Editing a minibinder against a haloacid dehalogenase-like hydrolase

The target is a haloacid dehalogenase-like family hydrolase from Pseudomonadaceae: MSHVQAAIFDAFGTVIRIENARHPFRQLLKLGIAQGRRPKPDDASMLMRHPWGLAQAADHFGIDVTPAELARIQAELDAEVASIQPFADALACIEALRARGLKVAVCSNLAQPYGAAIERIFPGLESYGFSYEIGTLKPDRRIYEAVLTELAVDACKVWMIGDSQRCDRDGPIALGIKGHYLKRTGAGSPSDFRDLMAFKHSVFESRSP

The starting binder has 68 residues: MTFDELLKEVPKFSGQELEDAYFFLEIFADDDEDGEKILKKLKKLAKKGKKPEFKKEVKKFEKYIKER

Modelled complex:
Amino acid sequence: MSHVQAAIFDAFGTVIRIENARHPFRQLLKLGIAQGRRPKPDDASMLMRHPWGLAQAADHFGIDVTPAELARIQAELDAEVASIQPFADALACIEALRARGLKVAVCSNLAQPYGAAIERIFPGLESYGFSYEIGTLKPDRRIYEAVLTELAVDACKVWMIGDSQRCDRDGPIALGIKGHYLKRTGAGSPSDFRDLMAFKHSVFESRSP
Amino acid sequence: MTFDELLKEVPKFSGQELEDAYFFLEIFADDDEDGEKILKKLKKLAKKGKKPEFKKEVKKFEKYIKER
């Protein structure tokens, strides 16, 4: 019988939220549109697969930015990052799991400038599976494999939860991780969790004789 | 991923992934009144879980983007 030994959490919408959204990378891409650059469907994934700040992204996309434009959008990015707050139930859940000896990781699709906020709010986790460091996104198996390697725990002893069915439930399940869908609002199926306290209780119940 | 492929995948998205997809699609609307109306309706239909109507509106947005 497998006892759960680790939990993986999605970041945005699951353990943290942006309280003051400014959309700085959208602002950058709109400057590109004004210069004749047509946005590509992969622009967002490119931002999340490379360790780029605004200047590096602008350079790669061929978007001309003046120092004033860059400073303005950078101030928007800084304000958005500063507004990131944890969910109270995420703080309580992660603390309780770690107190019981479970390893904890975050696995997140994000652009590089947001990573430090996660590490500041949830310091000292066993793994931070950030897409911009690993070079690929959920639900690509490689991002989960990188996290499993850092956790040093077999997939069958790992539970995962997040607010994307595709990325946080189905993707992990394909690797033998027990993936779960967090639906904080609205009606969900009986197997979904509405909050992280319910997830925590389910993890503890699974360890009981 | 091509633009057409992204539009076909949007109905499968949820949570933050869905919100990120919407913000990306807003760039294509780029303050154009017709595009923003279609996108606003896409967001409303997705929130209500009206999949047949959502798919119909996706085709309208595809046509808008192709013709723009």
């Amino acid at each position: 019988m497998s006892h759960v030994q680790a939990a993986i959490f999605d970041a945005f919408g699951t353990v943290i939220r942006i309280e003051n959204a400014r959309h700085p990378f959208r602002q950058l891409l709109k400057l590109g549109i004004a210069q004749g650059r047509r946005p590509k469907p992969d622009d967002a994934s490119m931002l999340m697969r490379h360790p780029w700040g605004l200047a590096q992204a602008a350079d790669h996309f061929g978007i001309d930015v003046t120092p004033a434009e860059l400073a303005r959008i950078q101030a928007e990015l800084d304000a958005e990052v500063a507004s990131i707050q944890p969910f109270a139930d995420a703080l309580a859940c992660i603390e309780a799991l770690r107190a019981r000896g479970l390893k904890v990781a975050v696995c997140s699709n994000l652009a590089q400038p947001y990573g430090a906020a996660i590490e500041r709010i949830f310091p000292g986790l066993e793994s931070y599976g950030f897409s911009y460091e690993i070079g690929t996104l959920k639900p690509d198996r490689r991002i989960y494999e990188a996290v499993l390697t850092e956790l040093a725990v077999d997939a069958c002893k790992v539970w995962m939860i997040g607010d994307s069915q595709r990325c946080d439930r189905d993707g992990p399940i394909a690797l033998g991780i027990k993936g779960h869908y967090l639906k904080r609002t609205g009606a969900g199926s009986p197997s979904d969790f509405r909050d992280l306290m319910a997830f925590k209780h389910s993890v503890f119940e699974s360890r009981s004789p | 991923m091509t633009f057409d492929e992204l539009l076909k995948e949007v109905p499968k998205f949820s949570g933050q992934e869905l919100e990120d997809a919407y913000f990306f699609l807003e760039i294509f609307a780029d303050d154009d009144e017709d595009g923003e109306k279609i996108l606003k309706k896409l967001k409303k239909l997705a929130k209500k879980g009206k999949k047949p109507e959502f798919k119909k509106e996706v085709k309208k947005f595809e046509k808008y983007i192709k013709e723009r």

The target site combines nonpolar residues, including F25, L29, P41, A44, L47 and M48, with charged ones such as R26, K30, D163 and R166. All structures and changes in binding described here are computed, and none has been checked by experiment. Each candidate is made from the working design, the best so far, which is initially the starting binder.

The first candidate carries K12E, reversing a charge in binder helix 1. The starting binder has no reliable placement on the target, so its residues have no assignable partners. With this edit, binding would probably be compromised. The variant cannot be placed either, leaving the cause unknown.

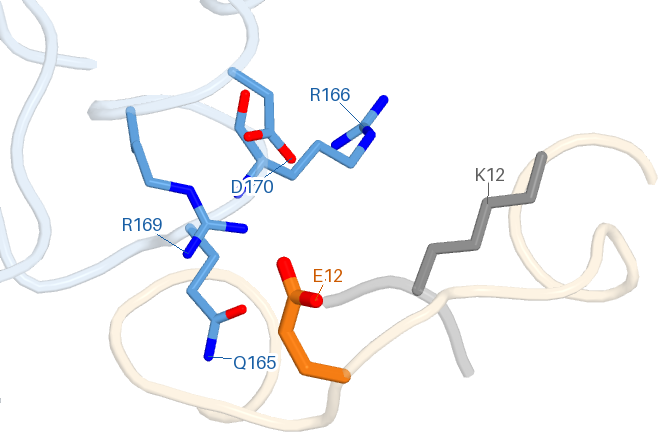
K12E near target Q165, R166, R169 and D170, with the old binder laid onto the new pose (old side chain gray, new one orange, target blue). The close-ups each come from a single predicted structure, whose polar contacts are dashed; the discussion ignores those that don't recur across predictions.

Next, L6F enlarges a side chain in helix 1 while F24I removes a ring from helix 2. The interface is plausibly less stable. Its geometry stays uncertain, so no contact explains the decline.

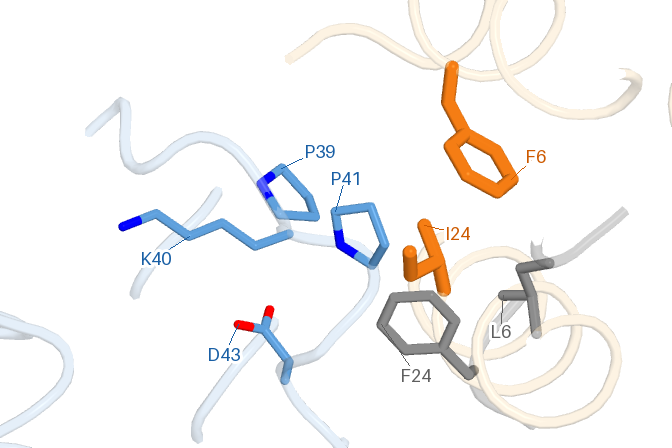
L6F and F24I with target P39, K40, P41 and D43.

F23A trims a helix 2 phenylalanine to alanine. This variant is predicted to perform worse than the working design. It may lose useful nonpolar surface, but there is no dependable pose to check.

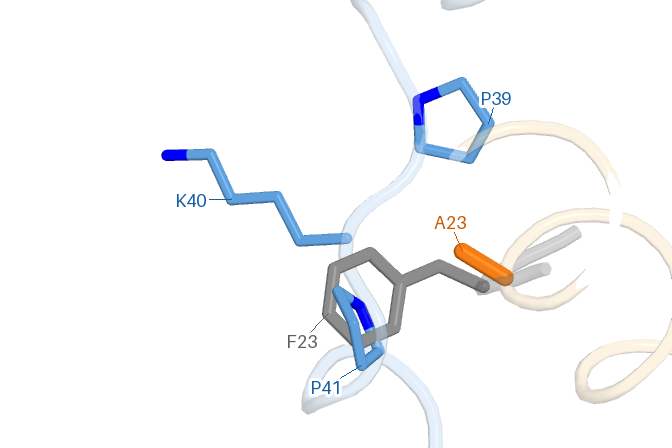
F23A near target P39, K40 and P41, with the old binder laid onto the new pose.

L6F now accompanies E19Y, which exchanges a helix 2 acid for an aromatic residue. The target is expected to be bound less well. Placement is again unresolved, and the starting sequence remains the working design.

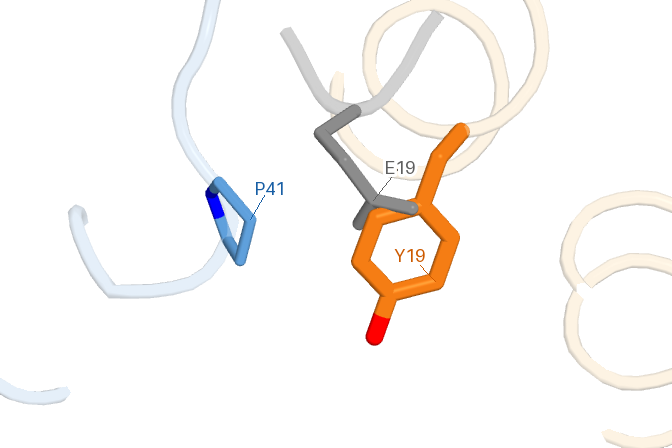
E19Y near target P41, with the old binder laid onto the new pose.

F24I is tried alone, putting a smaller, branched side chain in place of the ring. It probably leaves the binder holding the target far more tightly. A credible pose emerges, with binder I24 resting against target P41, D43 and A44. Isoleucine may fit where phenylalanine is too bulky, and the earlier pairing suggests that L6F cancels this benefit. F24I is carried forward.

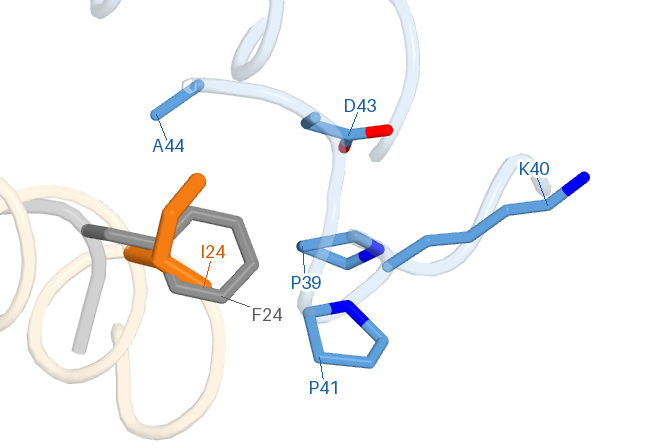
F24I with target P39, K40, P41, D43 and A44.

K12E returns on this new working design, where binder K12 lies against target R166. Binding would probably be severely compromised. The pose becomes uncertain, although glutamate might be expected to attract arginine, so simple charge pairing does not explain the result.

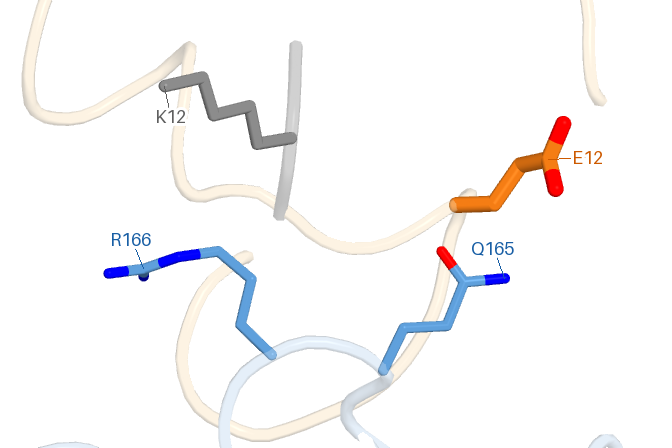
K12E laid onto the earlier pose, near target Q165 and R166.

T2F enlarges a binder loop residue that only grazes target P41. The interface is plausibly much less stable. No clear placement survives, perhaps because this edge cannot accommodate a ring.

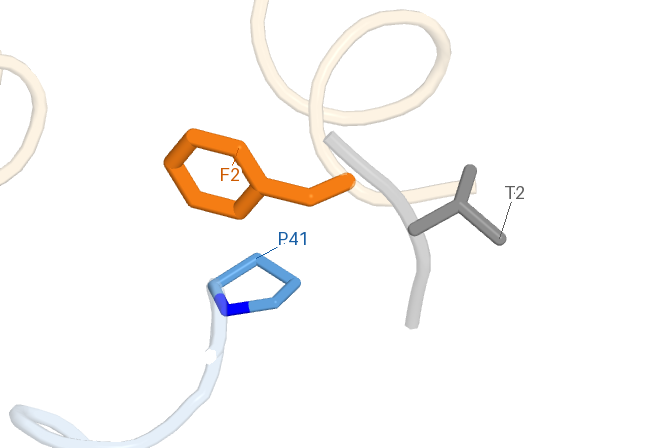
T2F laid onto the earlier pose, near target P41.

K51D reverses a charge in binder helix 4, at a position with no lasting target contact. The variant is predicted to perform far worse than the working design, and its pose is unresolved. Contacts offer no explanation, though aspartate is a poor helix former and might weaken the fold.

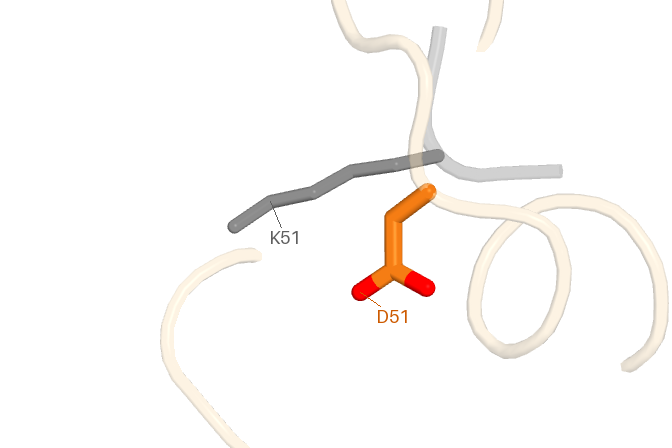
K51D, with no target residue close enough to draw.

L6F is paired with F23M. Binder L6 touches target P41, while binder F23 nestles among target F25, R26, L29 and A44. The target is expected to be bound far less well, with no dependable pose. Crowding at position 6 or loss of the ring at 23 could contribute, but the pair does not separate them.

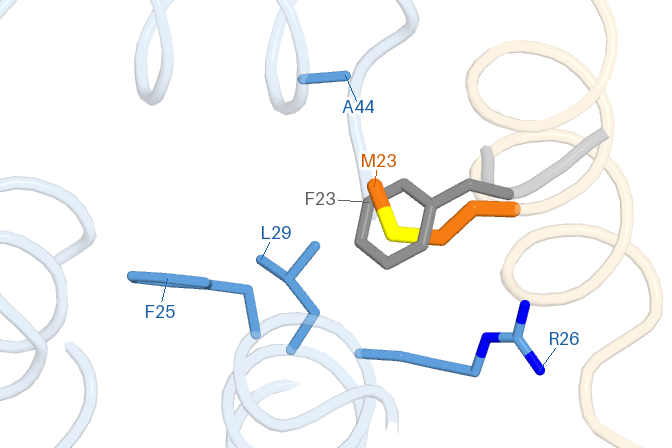
F23M with target F25, R26, L29 and A44.

E19Y alone replaces a binder glutamate that has no consistent target partner. It probably leaves the binder holding on far less tightly. The binder loses its defined placement, for reasons the contacts do not reveal.

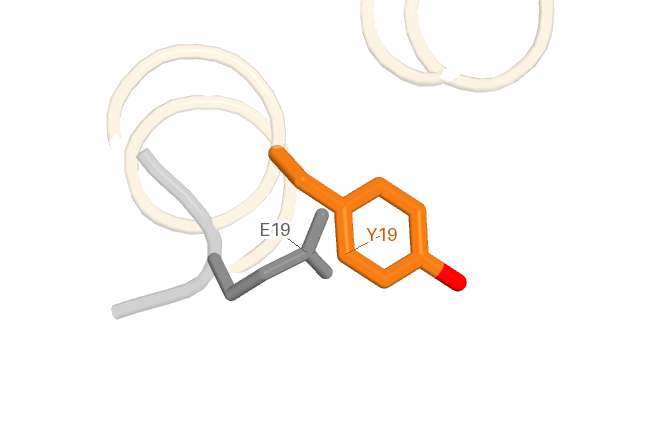
E19Y laid onto the earlier pose, with no target residue close enough to draw.

S14Q lengthens a binder loop residue that hydrogen-bonds to the backbone of target Q165 and touches target Y181. Binding would probably be greatly impaired. The variant has no trustworthy pose, and glutamine may be too long for a bond that serine makes at close range.

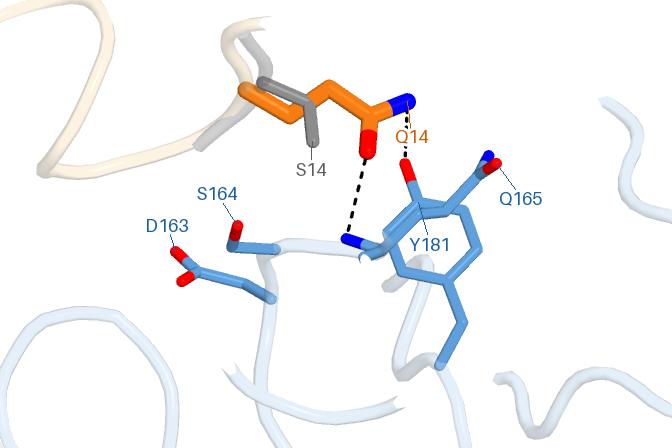
S14Q with target D163, S164, Q165 and Y181.

Q16L comes together with E19Y. In helix 2, binder Q16 leans on target F12 and hydrogen-bonds through its own backbone to target D163. The interface is plausibly far less stable, and its arrangement is unclear. Since E19Y alone does similar harm, this says little about leucine.

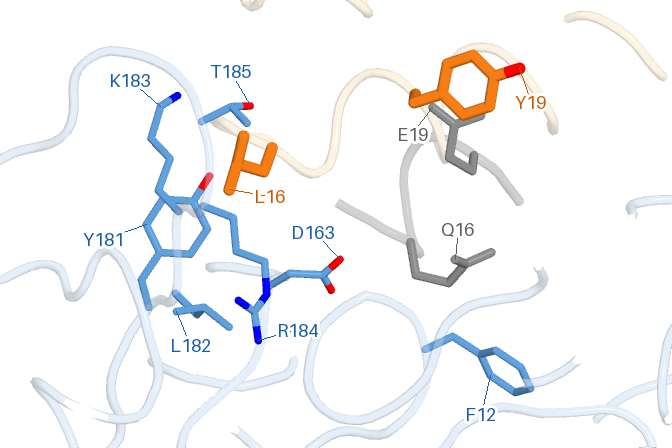
Q16L and E19Y laid onto the earlier pose, near target residues including F12, D163 and Y181.

F23L replaces the binder ring beside target F25, R26, L29 and A44. The variant is predicted to perform much worse than the working design and cannot be placed reliably. Nonpolar character alone seems insufficient here, and the ring's size or shape may matter in this design.

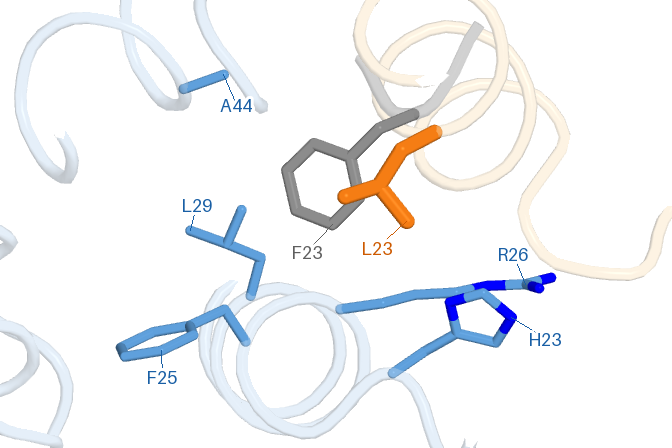
F23L with target H23, F25, R26, L29 and A44.

Q16L is combined with E26D, changing the binder residue next to target F12 and shortening a helix 2 acid that forms a salt bridge with target R26. The target is expected to be bound far more weakly, with no settled pose. Aspartate may fall short of the arginine, but either edit could be responsible.

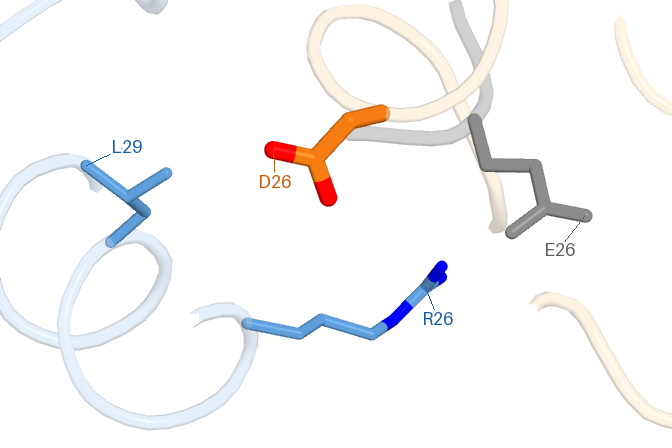
E26D laid onto the earlier pose, near target R26 and L29.

Q16M swaps the binder amide beside target F12 for a nonpolar chain of similar length. It probably leaves the binder attached much less tightly. The pose is again uncertain. Together with the leucine candidates, this suggests that glutamine's polar tip matters.

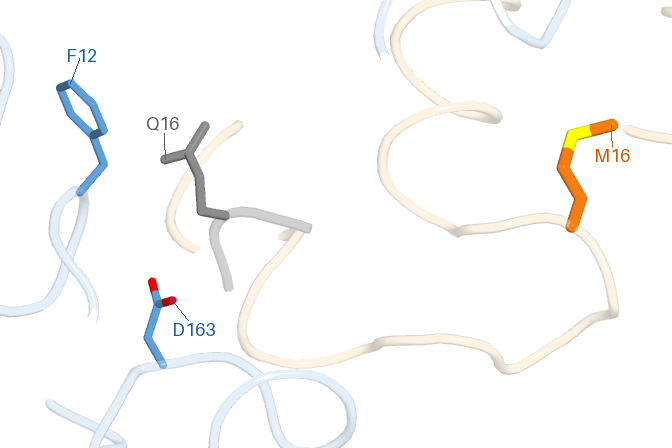
Q16M laid onto the earlier pose, near target F12 and D163.

F3L and F23M each remove a binder ring, one in helix 1 against target K40 and P41, the other against target F25, R26, L29 and A44. Binding would probably be badly compromised. Here a pose persists, but binder L3 only brushes P41, and M23 keeps just R26 and A44. Binder D30 loses its salt bridges to target R26 and K30. Binder F28 shifts from target R38 to P39 and K40, and binder M1 gains a backbone hydrogen bond to target D42. These gains apparently fail to offset the thinner packing and lost bridges. The working design still carries only F24I.

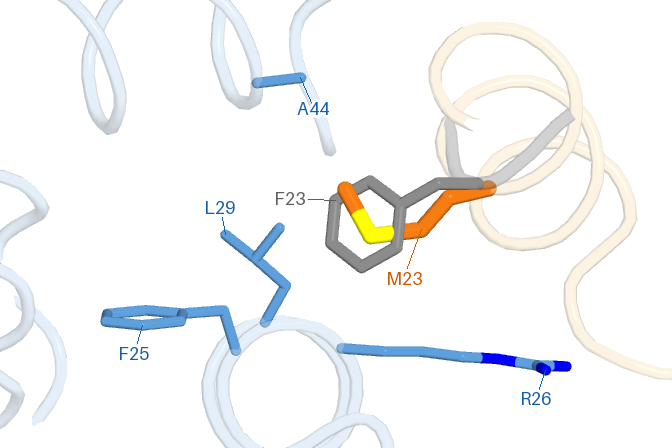
F23M with target F25, R26, L29 and A44.

D20F joins F23M in helix 2. Binder D20 touches only target M48, while F23 occupies the patch around target F25 and L29. The interface is plausibly far more stable. Binder F20 now spans target F25, A44, L47, M48 and A111, and M23 meets F25, R26 and L29. Binder M1 gains contact and a backbone hydrogen bond with target D42. Binder S14 switches its hydrogen bond from target Q165 to D163, while binder G15 and Q16 lose their backbone bonds to D163. Replacing a charge with a ring on a nonpolar surface is a likely benefit, though neither edit is tested alone. Both are kept.

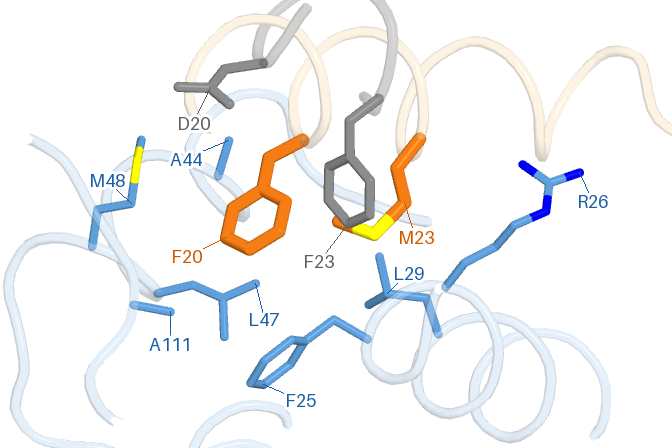
D20F and F23M with target F25, R26, L29, A44, L47, M48 and A111.

The best design overall carries D20F, F23M and F24I, and is predicted to bind far better than the start, in a well-defined pose: MTFDELLKEVPKFSGQELEFAYMILEIFADDDEDGEKILKKLKKLAKKGKKPEFKKEVKKFEKYIKER

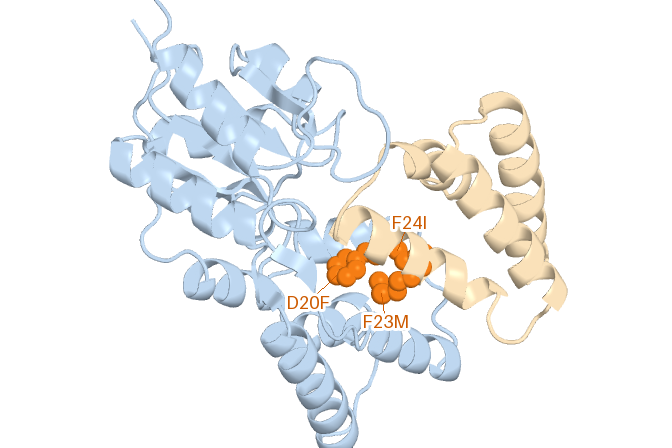
The final complex, with the target pale blue, the binder pale orange and the side chains changed by D20F, F23M and F24I as orange spheres.

The predictions favor a binder whose helix 2 presents a closely fitted nonpolar face. That means a ring at position 20 for the target patch around F25, L47 and M48, isoleucine rather than phenylalanine at 24 beside target D43 and A44, and a sizable nonpolar residue at 23. Methionine serves at 23 in the company of F20, whereas every candidate that removes the ring at 23 without it fares worse. Binder I27 and F28 extend this face toward target P39, and binder F3 and L6 cover target P41.

Around that face, the modelled interface favors polar partners: serine at 14 for target D163, glutamine at 16 for the backbone of target A111, glutamate at 17 for target N109 and R166, and acids at 26 and 30 for the basic patch of target R26 and K30. The predictions argue against added bulk at binder positions 2, 6 and 14, a nonpolar residue at 16, charge reversal at 12 or 51, and tyrosine at 19, even though some of these positions make little or no contact with the target.